Student: The target is a bacterial RapZ C-terminal domain-containing protein.

Its sequence is: MTELVIDLFSFGYQKSGIPEDETDNNGGFVFDCRFLPNPGREPEYADLTGKDAEVISYLEKYSQVKEFLEAAKKIVDLAIENYLERGFAHLMISFGCTGGQHRSVYCAEHMRRYLAEKPITVKLHHTELERGQP

The starting minibinder is: GKQAEILVKLLEELAKEEGAEIKVEVLKSWEHTLLIITIRVGNNQFFLVVFASDNEEPMTEKAVKPYYEYSKKMIEKLK

Modelled complex:
């Protein structure tokens, strides 16, 4: 049975755009997070990311965010089961928001923590955060 | 909304031109609706999950173009 590796991305639609699958992946998912409440419009969060406790607390106040993630986890669980049964080696999962800094980063981190409890390999890529590193 | 319909129509045209199959499913989750767009190329497939609401804010022309370009590249890769 082929071991499944998940490449998990966050990105900005107005920045890098949807990440390209440069591996031998057999397909994947793009989750659009732009409908979620946007902390990036508030000055106190502008220099923070979806990894910072303040942004996390902001987003977790909204039932809409919880409902989105519950739906995303159900979809991903079904996809993992299907990919394992078909012997696919890779699954690409991307979360996008406008700037790729807050909502998509938070969602990808949440999904990473959820998937960490599963016997699969997850590689997390915060596209826009990695671009800003010296 | 109206912008999501534009995306679906553009991707349906792309799939037809490239010989891929496309399926659009609506998943209700609590107070919101998600669009799951599945594009199948032979034995492989990929998915776009787009949040659809009763307002039209989320699907600007700028947002639609990345989905089109990504889908075109993925179809070619999976052939």
């Amino acid at each position: 049975m082929t071991e499944l590796v998940i490449d998990l991305f966050s990105f900005g639609y107005q920045k890098s755009g949807i990440p390209e699958d440069e591996t031998d992946n057999n397909g994947g998912f793009v989750f659009d997070c732009r409908f979620l409440p946007n902390p990036g419009r508030e000055p106190e969060y502008a220099d923070l990311t979806g990894k910072d406790a303040e942004v996390i607390s902001y987003l977790e106040k909204y039932s809409q965010v919880k409902e989105f993630l519950e739906a995303a986890k159900k979809i991903v669980d079904l996809a993992i089961e299907n990919y394992l049964e078909r012997g696919f080696a890779h699954l690409m999962i991307s979360f996008g928001c406008t700037g790729g800094q807050h909502r998509s980063v938070y969602c990808a981190e949440h999904m990473r923590r959820y998937l960490a409890e599963k016997p699969i390999t997850v590689k997390l890529h915060h596209t826009e955060l990695e671009r800003g590193q010296p | 909304g109206k912008q999501a319909e534009i995306l679906v129509k553009l991707l349906e045209e792309l799939a037809k031109e490239e010989g891929a199959e496309i399926k659009v499913e609506v998943l209700k989750s609590w107070e919101h609706t998600l669009l799951i767009i599945t594009i199948r190329v032979g034995n492989n497939q990929f998915f776009l999950v787009v949040f659809a609401s009763d307002n039209e804010e989320p699907m600007t022309e700028k947002a639609v173009k990345p989905y089109y370009e990504y889908s075109k590249k993925m179809i070619e890769k999976l052939k």

Tutor: All structures and binding outcomes here come from computed models of the complex, not from measurements.

Student: What happens when the binder takes the substitutions F47Y and M74Q?

Tutor: The candidate ranks about level with the start, which remains our reference, the best design so far. Either ring at position 47, on the binder's third strand, rests against target F29, while the backbone hydrogen-bonds to that of target G28 and V30. Position 74, in the second helix, only grazes target G27 either way.

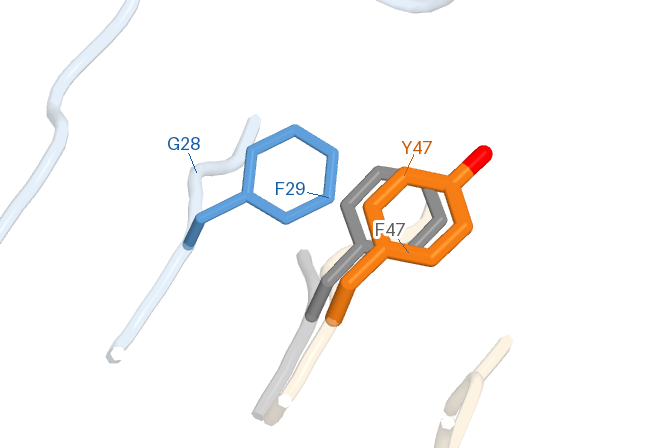
F47Y beside target G28 and F29, with the old side chain gray, the new one orange and target residues blue. Throughout, dashed lines are the polar contacts of just the one model drawn; the text goes by what most predictions agree on, which may be fewer bonds.

Student: What about S29I with A63D?

Tutor: This candidate is predicted to bind much more tightly and becomes the reference. On the first strand, serine hardly reaches target E67, whereas isoleucine nestles among target F35, Q64, E67 and F68. In the second helix, aspartate turns a faint contact with target R34 into a salt bridge. Binder W30 and L34 gain contacts too. Nonpolar burial and charge pairing could both help, but their contributions cannot be separated.

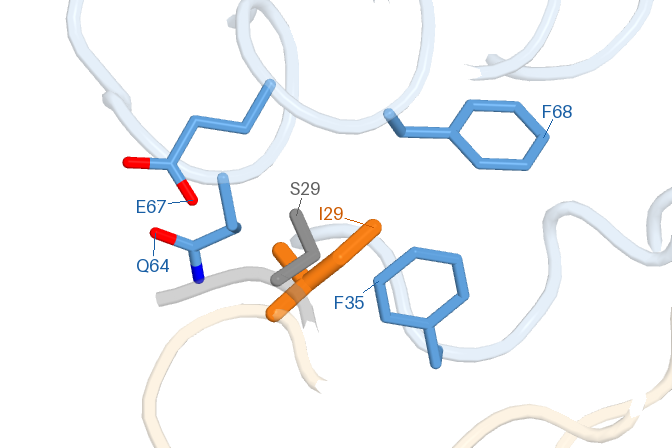
S29I among target F35, Q64, E67 and F68, with the old binder laid onto the new pose.

Student: How do H32L and Y70V fare together?

Tutor: They rank far lower and are dropped. Binder H32 lies against target F35, which leucine scarcely reaches. Binder Y70 spans target I18 and V30, while the smaller valine keeps only I18. The pose also shifts, and binder I29 loses much of its packing. Either substitution could be responsible.

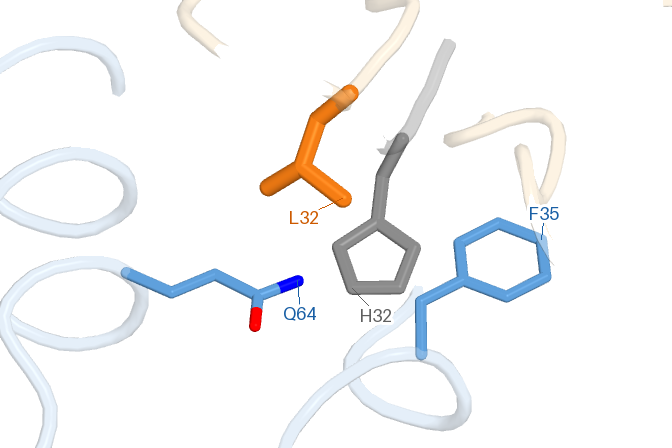
H32L with target F35 and Q64.

Student: And E57D?

Tutor: Predicted binding is essentially unchanged, so the reference stays. This loop glutamate forms salt bridges with target R41 and R103 and hydrogen bonds with target N38 and T98. The shorter aspartate gives those up and leans on target R34, suggesting that the polar network matters less than its appearance implies.

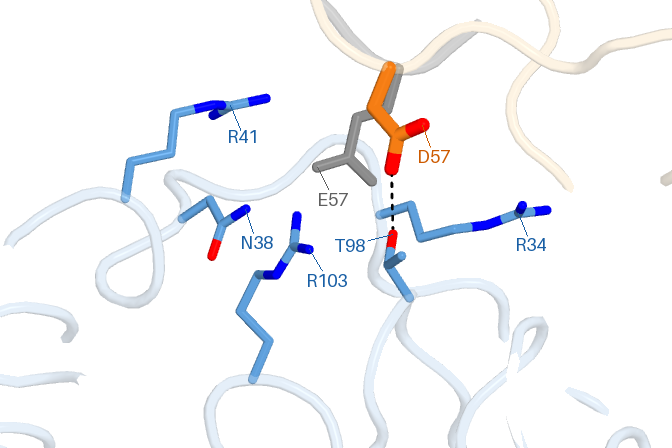
E57D with target R34, N38, R41, T98 and R103.

Student: What does N55L do?

Tutor: It makes a poorer predicted binder, and we keep asparagine. Neither side chain at this loop position has a lasting contact with the target, so the contacts do not explain the loss.

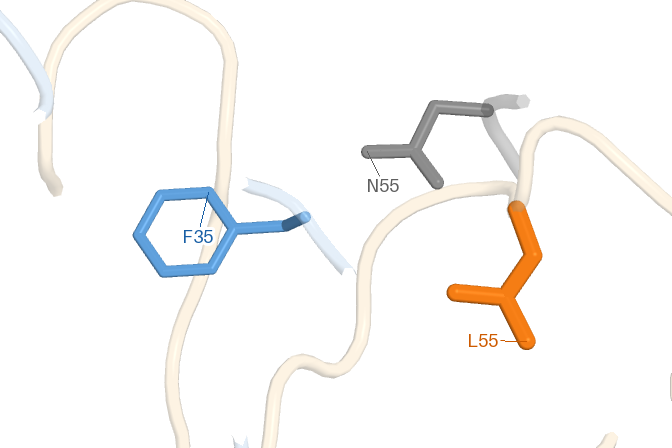
N55L with target F35.

Student: How about F46T?

Tutor: That substitution is computed to be strongly unfavorable and is left out. The phenylalanine, on the third strand, only brushes target G27 and G28, and threonine actually adds a hydrogen bond to the G28 backbone. The interface offers no clear explanation, though the ring might support the binder's own fold.

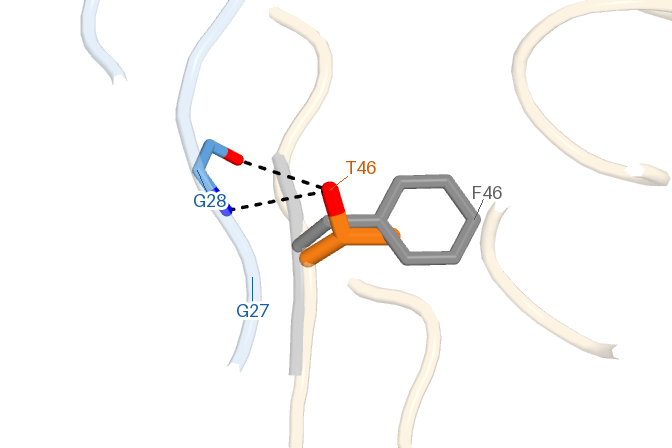
F46T with target G27 and G28.

Student: What comes of P66Q?

Tutor: The candidate ranks higher and is the new reference. Proline, in the second helix, makes only slight contact with target I18. Glutamine lies along target G17 and I18 and hydrogen-bonds to the I18 backbone. Its reach and amide group probably suit this target loop, and removing proline may also steady the helix.

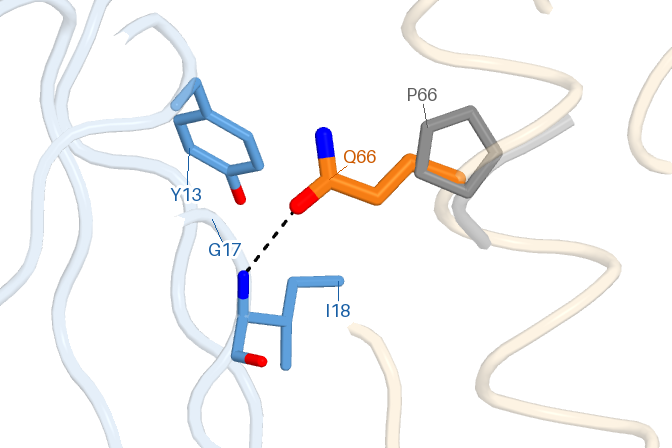
P66Q with target Y13, G17 and I18.

Student: And L48Y?

Tutor: It is predicted to bind more weakly, so leucine stays. Both side chains meet target V30 from the third strand, but with tyrosine, binder Y70 loses its contact with V30. Binder I36 and M74 also come away from target I75 and G27, respectively. The larger ring may crowd its neighbors.

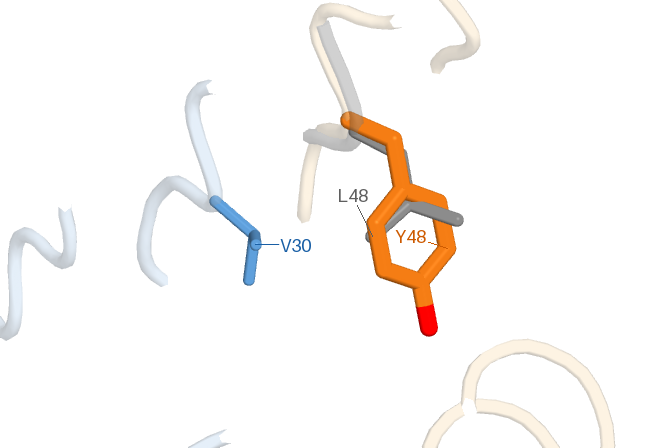
L48Y with target V30.

Student: What happens with L34F and D63T?

Tutor: The result is a much poorer predicted binder, and neither is kept. On the second strand, phenylalanine touches target F35 and F68 just as leucine does. Threonine replaces the salt bridge to target R34 with a hydrogen bond. Despite new hydrogen bonds elsewhere, binder I29 loses target F35, and binder F51 loses target D32 and R34. The missing charge, the added bulk or both may be the cause.

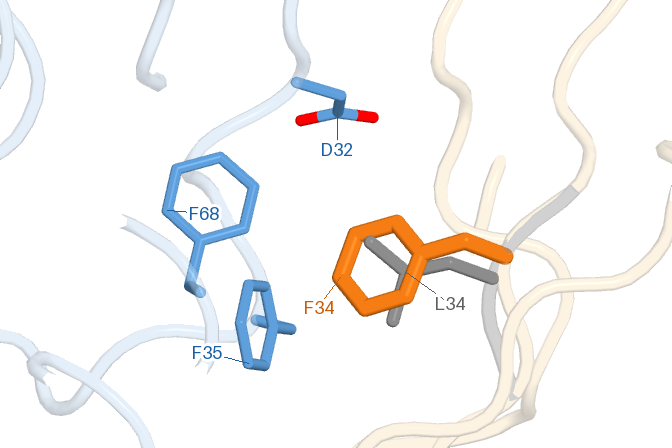
L34F with target D32, F35 and F68.

Student: How does F47V with F51N compare?

Tutor: The pair is computed to be favorable, and this candidate becomes the reference. Valine preserves the backbone pairing with target G28 and V30 and the contact with target F29. At position 51, phenylalanine lies against target D32, R34 and F35; asparagine retains F35 and hydrogen-bonds through its backbone to D32. Valine's preference for strands and the added bond may improve the pairing, but neither substitution is tested alone.

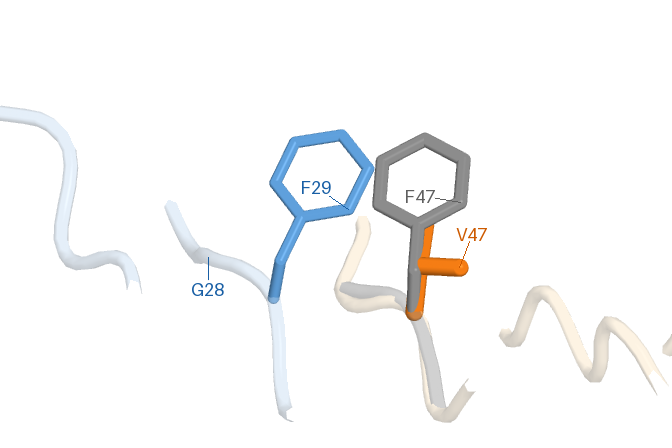
F47V with target G28 and F29.

Student: What about N43D and N55F?

Tutor: They leave the ranking about where it is, and the reference holds. Aspartate keeps the binder loop's backbone hydrogen bond to target R86 and adds a salt bridge, which may be worth little if exposed to water. At position 55, asparagine skims target F35, while phenylalanine finds no stable partner.

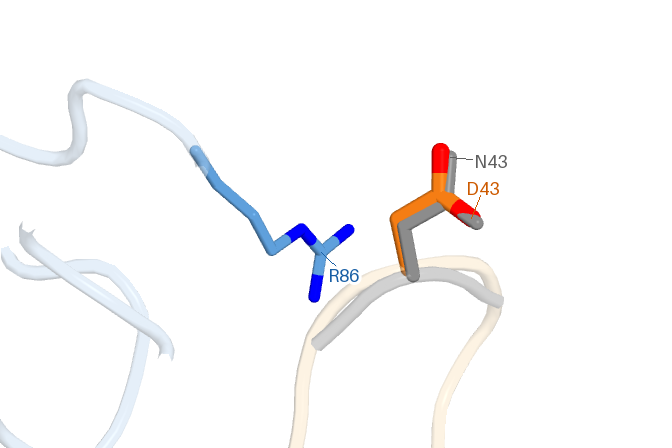
N43D with target R86.

Student: And H32Y with E56F?

Tutor: This is a comparable predicted binder, so neither carries forward. Tyrosine retains histidine's contact with target F35 and also reaches target Q64. At loop position 56, a salt bridge to target R41 gives way to a ring lying against F35 and R41. The new packing may simply offset the lost charge pair.

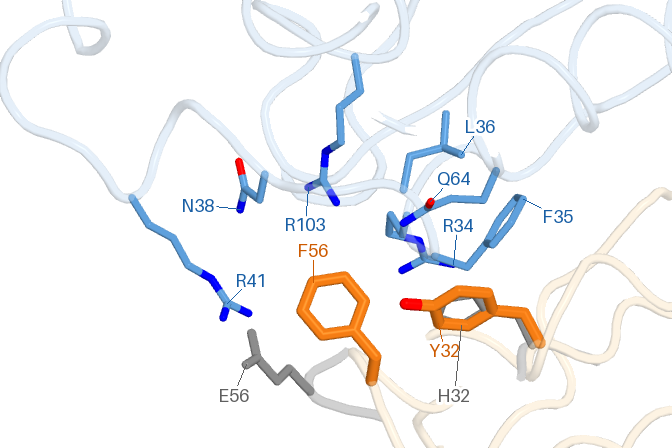
E56F and H32Y with target residues including F35, R41 and Q64.

Student: What does Q66R do?

Tutor: It is computed to be neutral, and glutamine stays. Arginine still touches target I18, but moves the hydrogen bond from that residue's backbone to the backbone of target Y13, and rests against Y13 as well. Elsewhere, binder I36 regains target I75, while binder Y67 loses its hydrogen bond to target D32. Either long polar side chain seems to suit this spot.

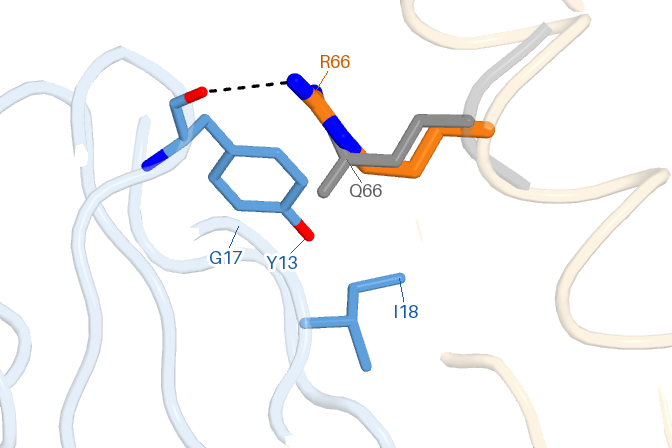
Q66R with target Y13, G17 and I18.

Student: How does E57K fare?

Tutor: It ranks about the same, leaving the reference in place. Glutamate's salt bridges to target R41 and R103 disappear, along with its contact with R34, and its hydrogen bond to target T98 dwindles to a glancing touch. Since both shortening and charge reversal are tolerated, this position probably contributes little.

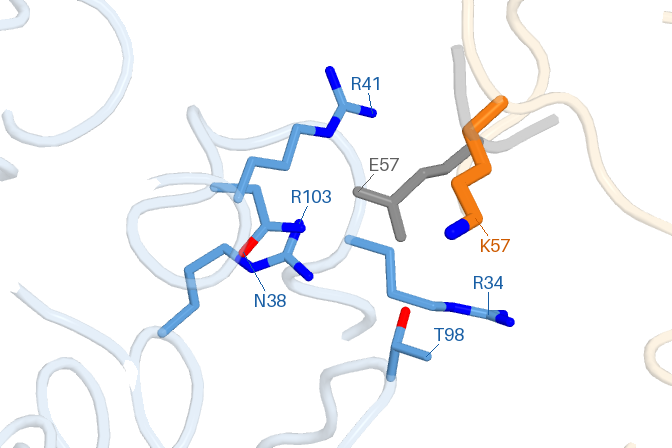
E57K with target R34, N38, R41, T98 and R103.

Student: What about M74E and K77Y?

Tutor: The candidate is predicted to bind about as tightly as the reference and is not adopted. Methionine rests on target G27, whereas glutamate sits against the like-charged target D21. Tyrosine keeps lysine's contact with D21 but loses its hydrogen bond to the target T23 backbone. New hydrogen bonds from binder Q45 and Q66 to the target backbone may compensate.

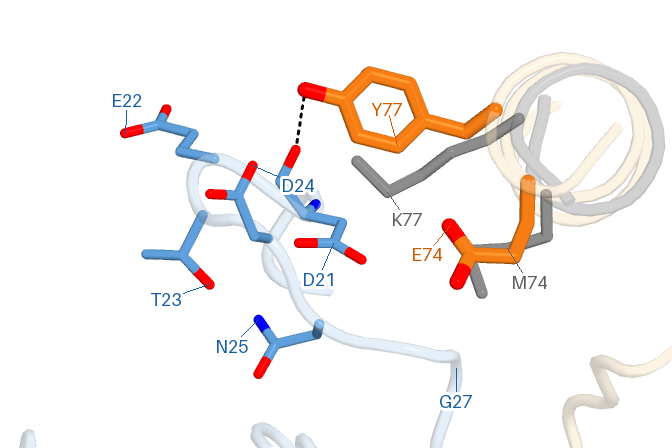
K77Y and M74E with target residues including D21, T23 and G27.

Student: And H32Y with V50I?

Tutor: Together they are computed to make little difference, so the reference stands. Tyrosine again adds target Q64 to the contact with F35, and isoleucine, on the third strand, settles against target D32, which valine hardly reaches. Extra contact evidently need not raise the ranking.

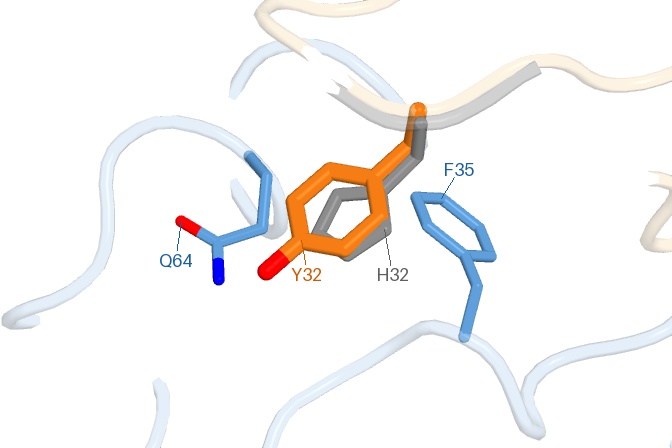
H32Y with target F35 and Q64.

Student: Which design comes out best overall?

Tutor: The one carrying S29I, A63D, P66Q, F47V and F51N, which is predicted to bind much more tightly than the start, with a confidently modelled interface.

Its sequence is: GKQAEILVKLLEELAKEEGAEIKVEVLKIWEHTLLIITIRVGNNQFVLVVNASDNEEPMTEKDVKQYYEYSKKMIEKLK

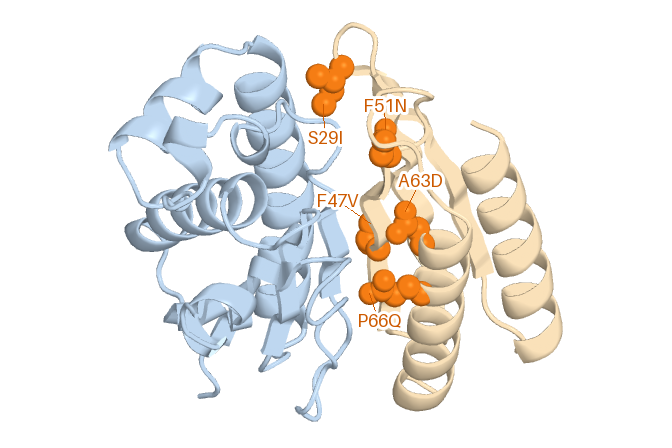
The final complex, with the target pale blue, the binder pale orange and side chains that differ from the start as orange spheres.

Student: So what does this target want from a binder?

Tutor: The predictions favor a strand that pairs with target G28, V30 and D32 through the backbone of binder positions 47 and 49. Position 47 needs no ring: valine serves, alongside asparagine at 51. Around target F35 and F68, they favor aliphatic side chains, binder I29 and L34, with histidine or tyrosine at 32. On the second helix, they favor aspartate at 63 facing target R34, a long polar residue at 66 reaching the target backbone, and the tyrosines at 67 and 70 covering target I18. Several of these preferences rest on paired substitutions, and Y67 on contacts alone.

They disfavor tyrosine at binder position 48, threonine at 46 and leucine at 55, as well as H32L with Y70V and L34F with D63T. Salt bridges from binder loop positions 43, 56 and 57 appear optional.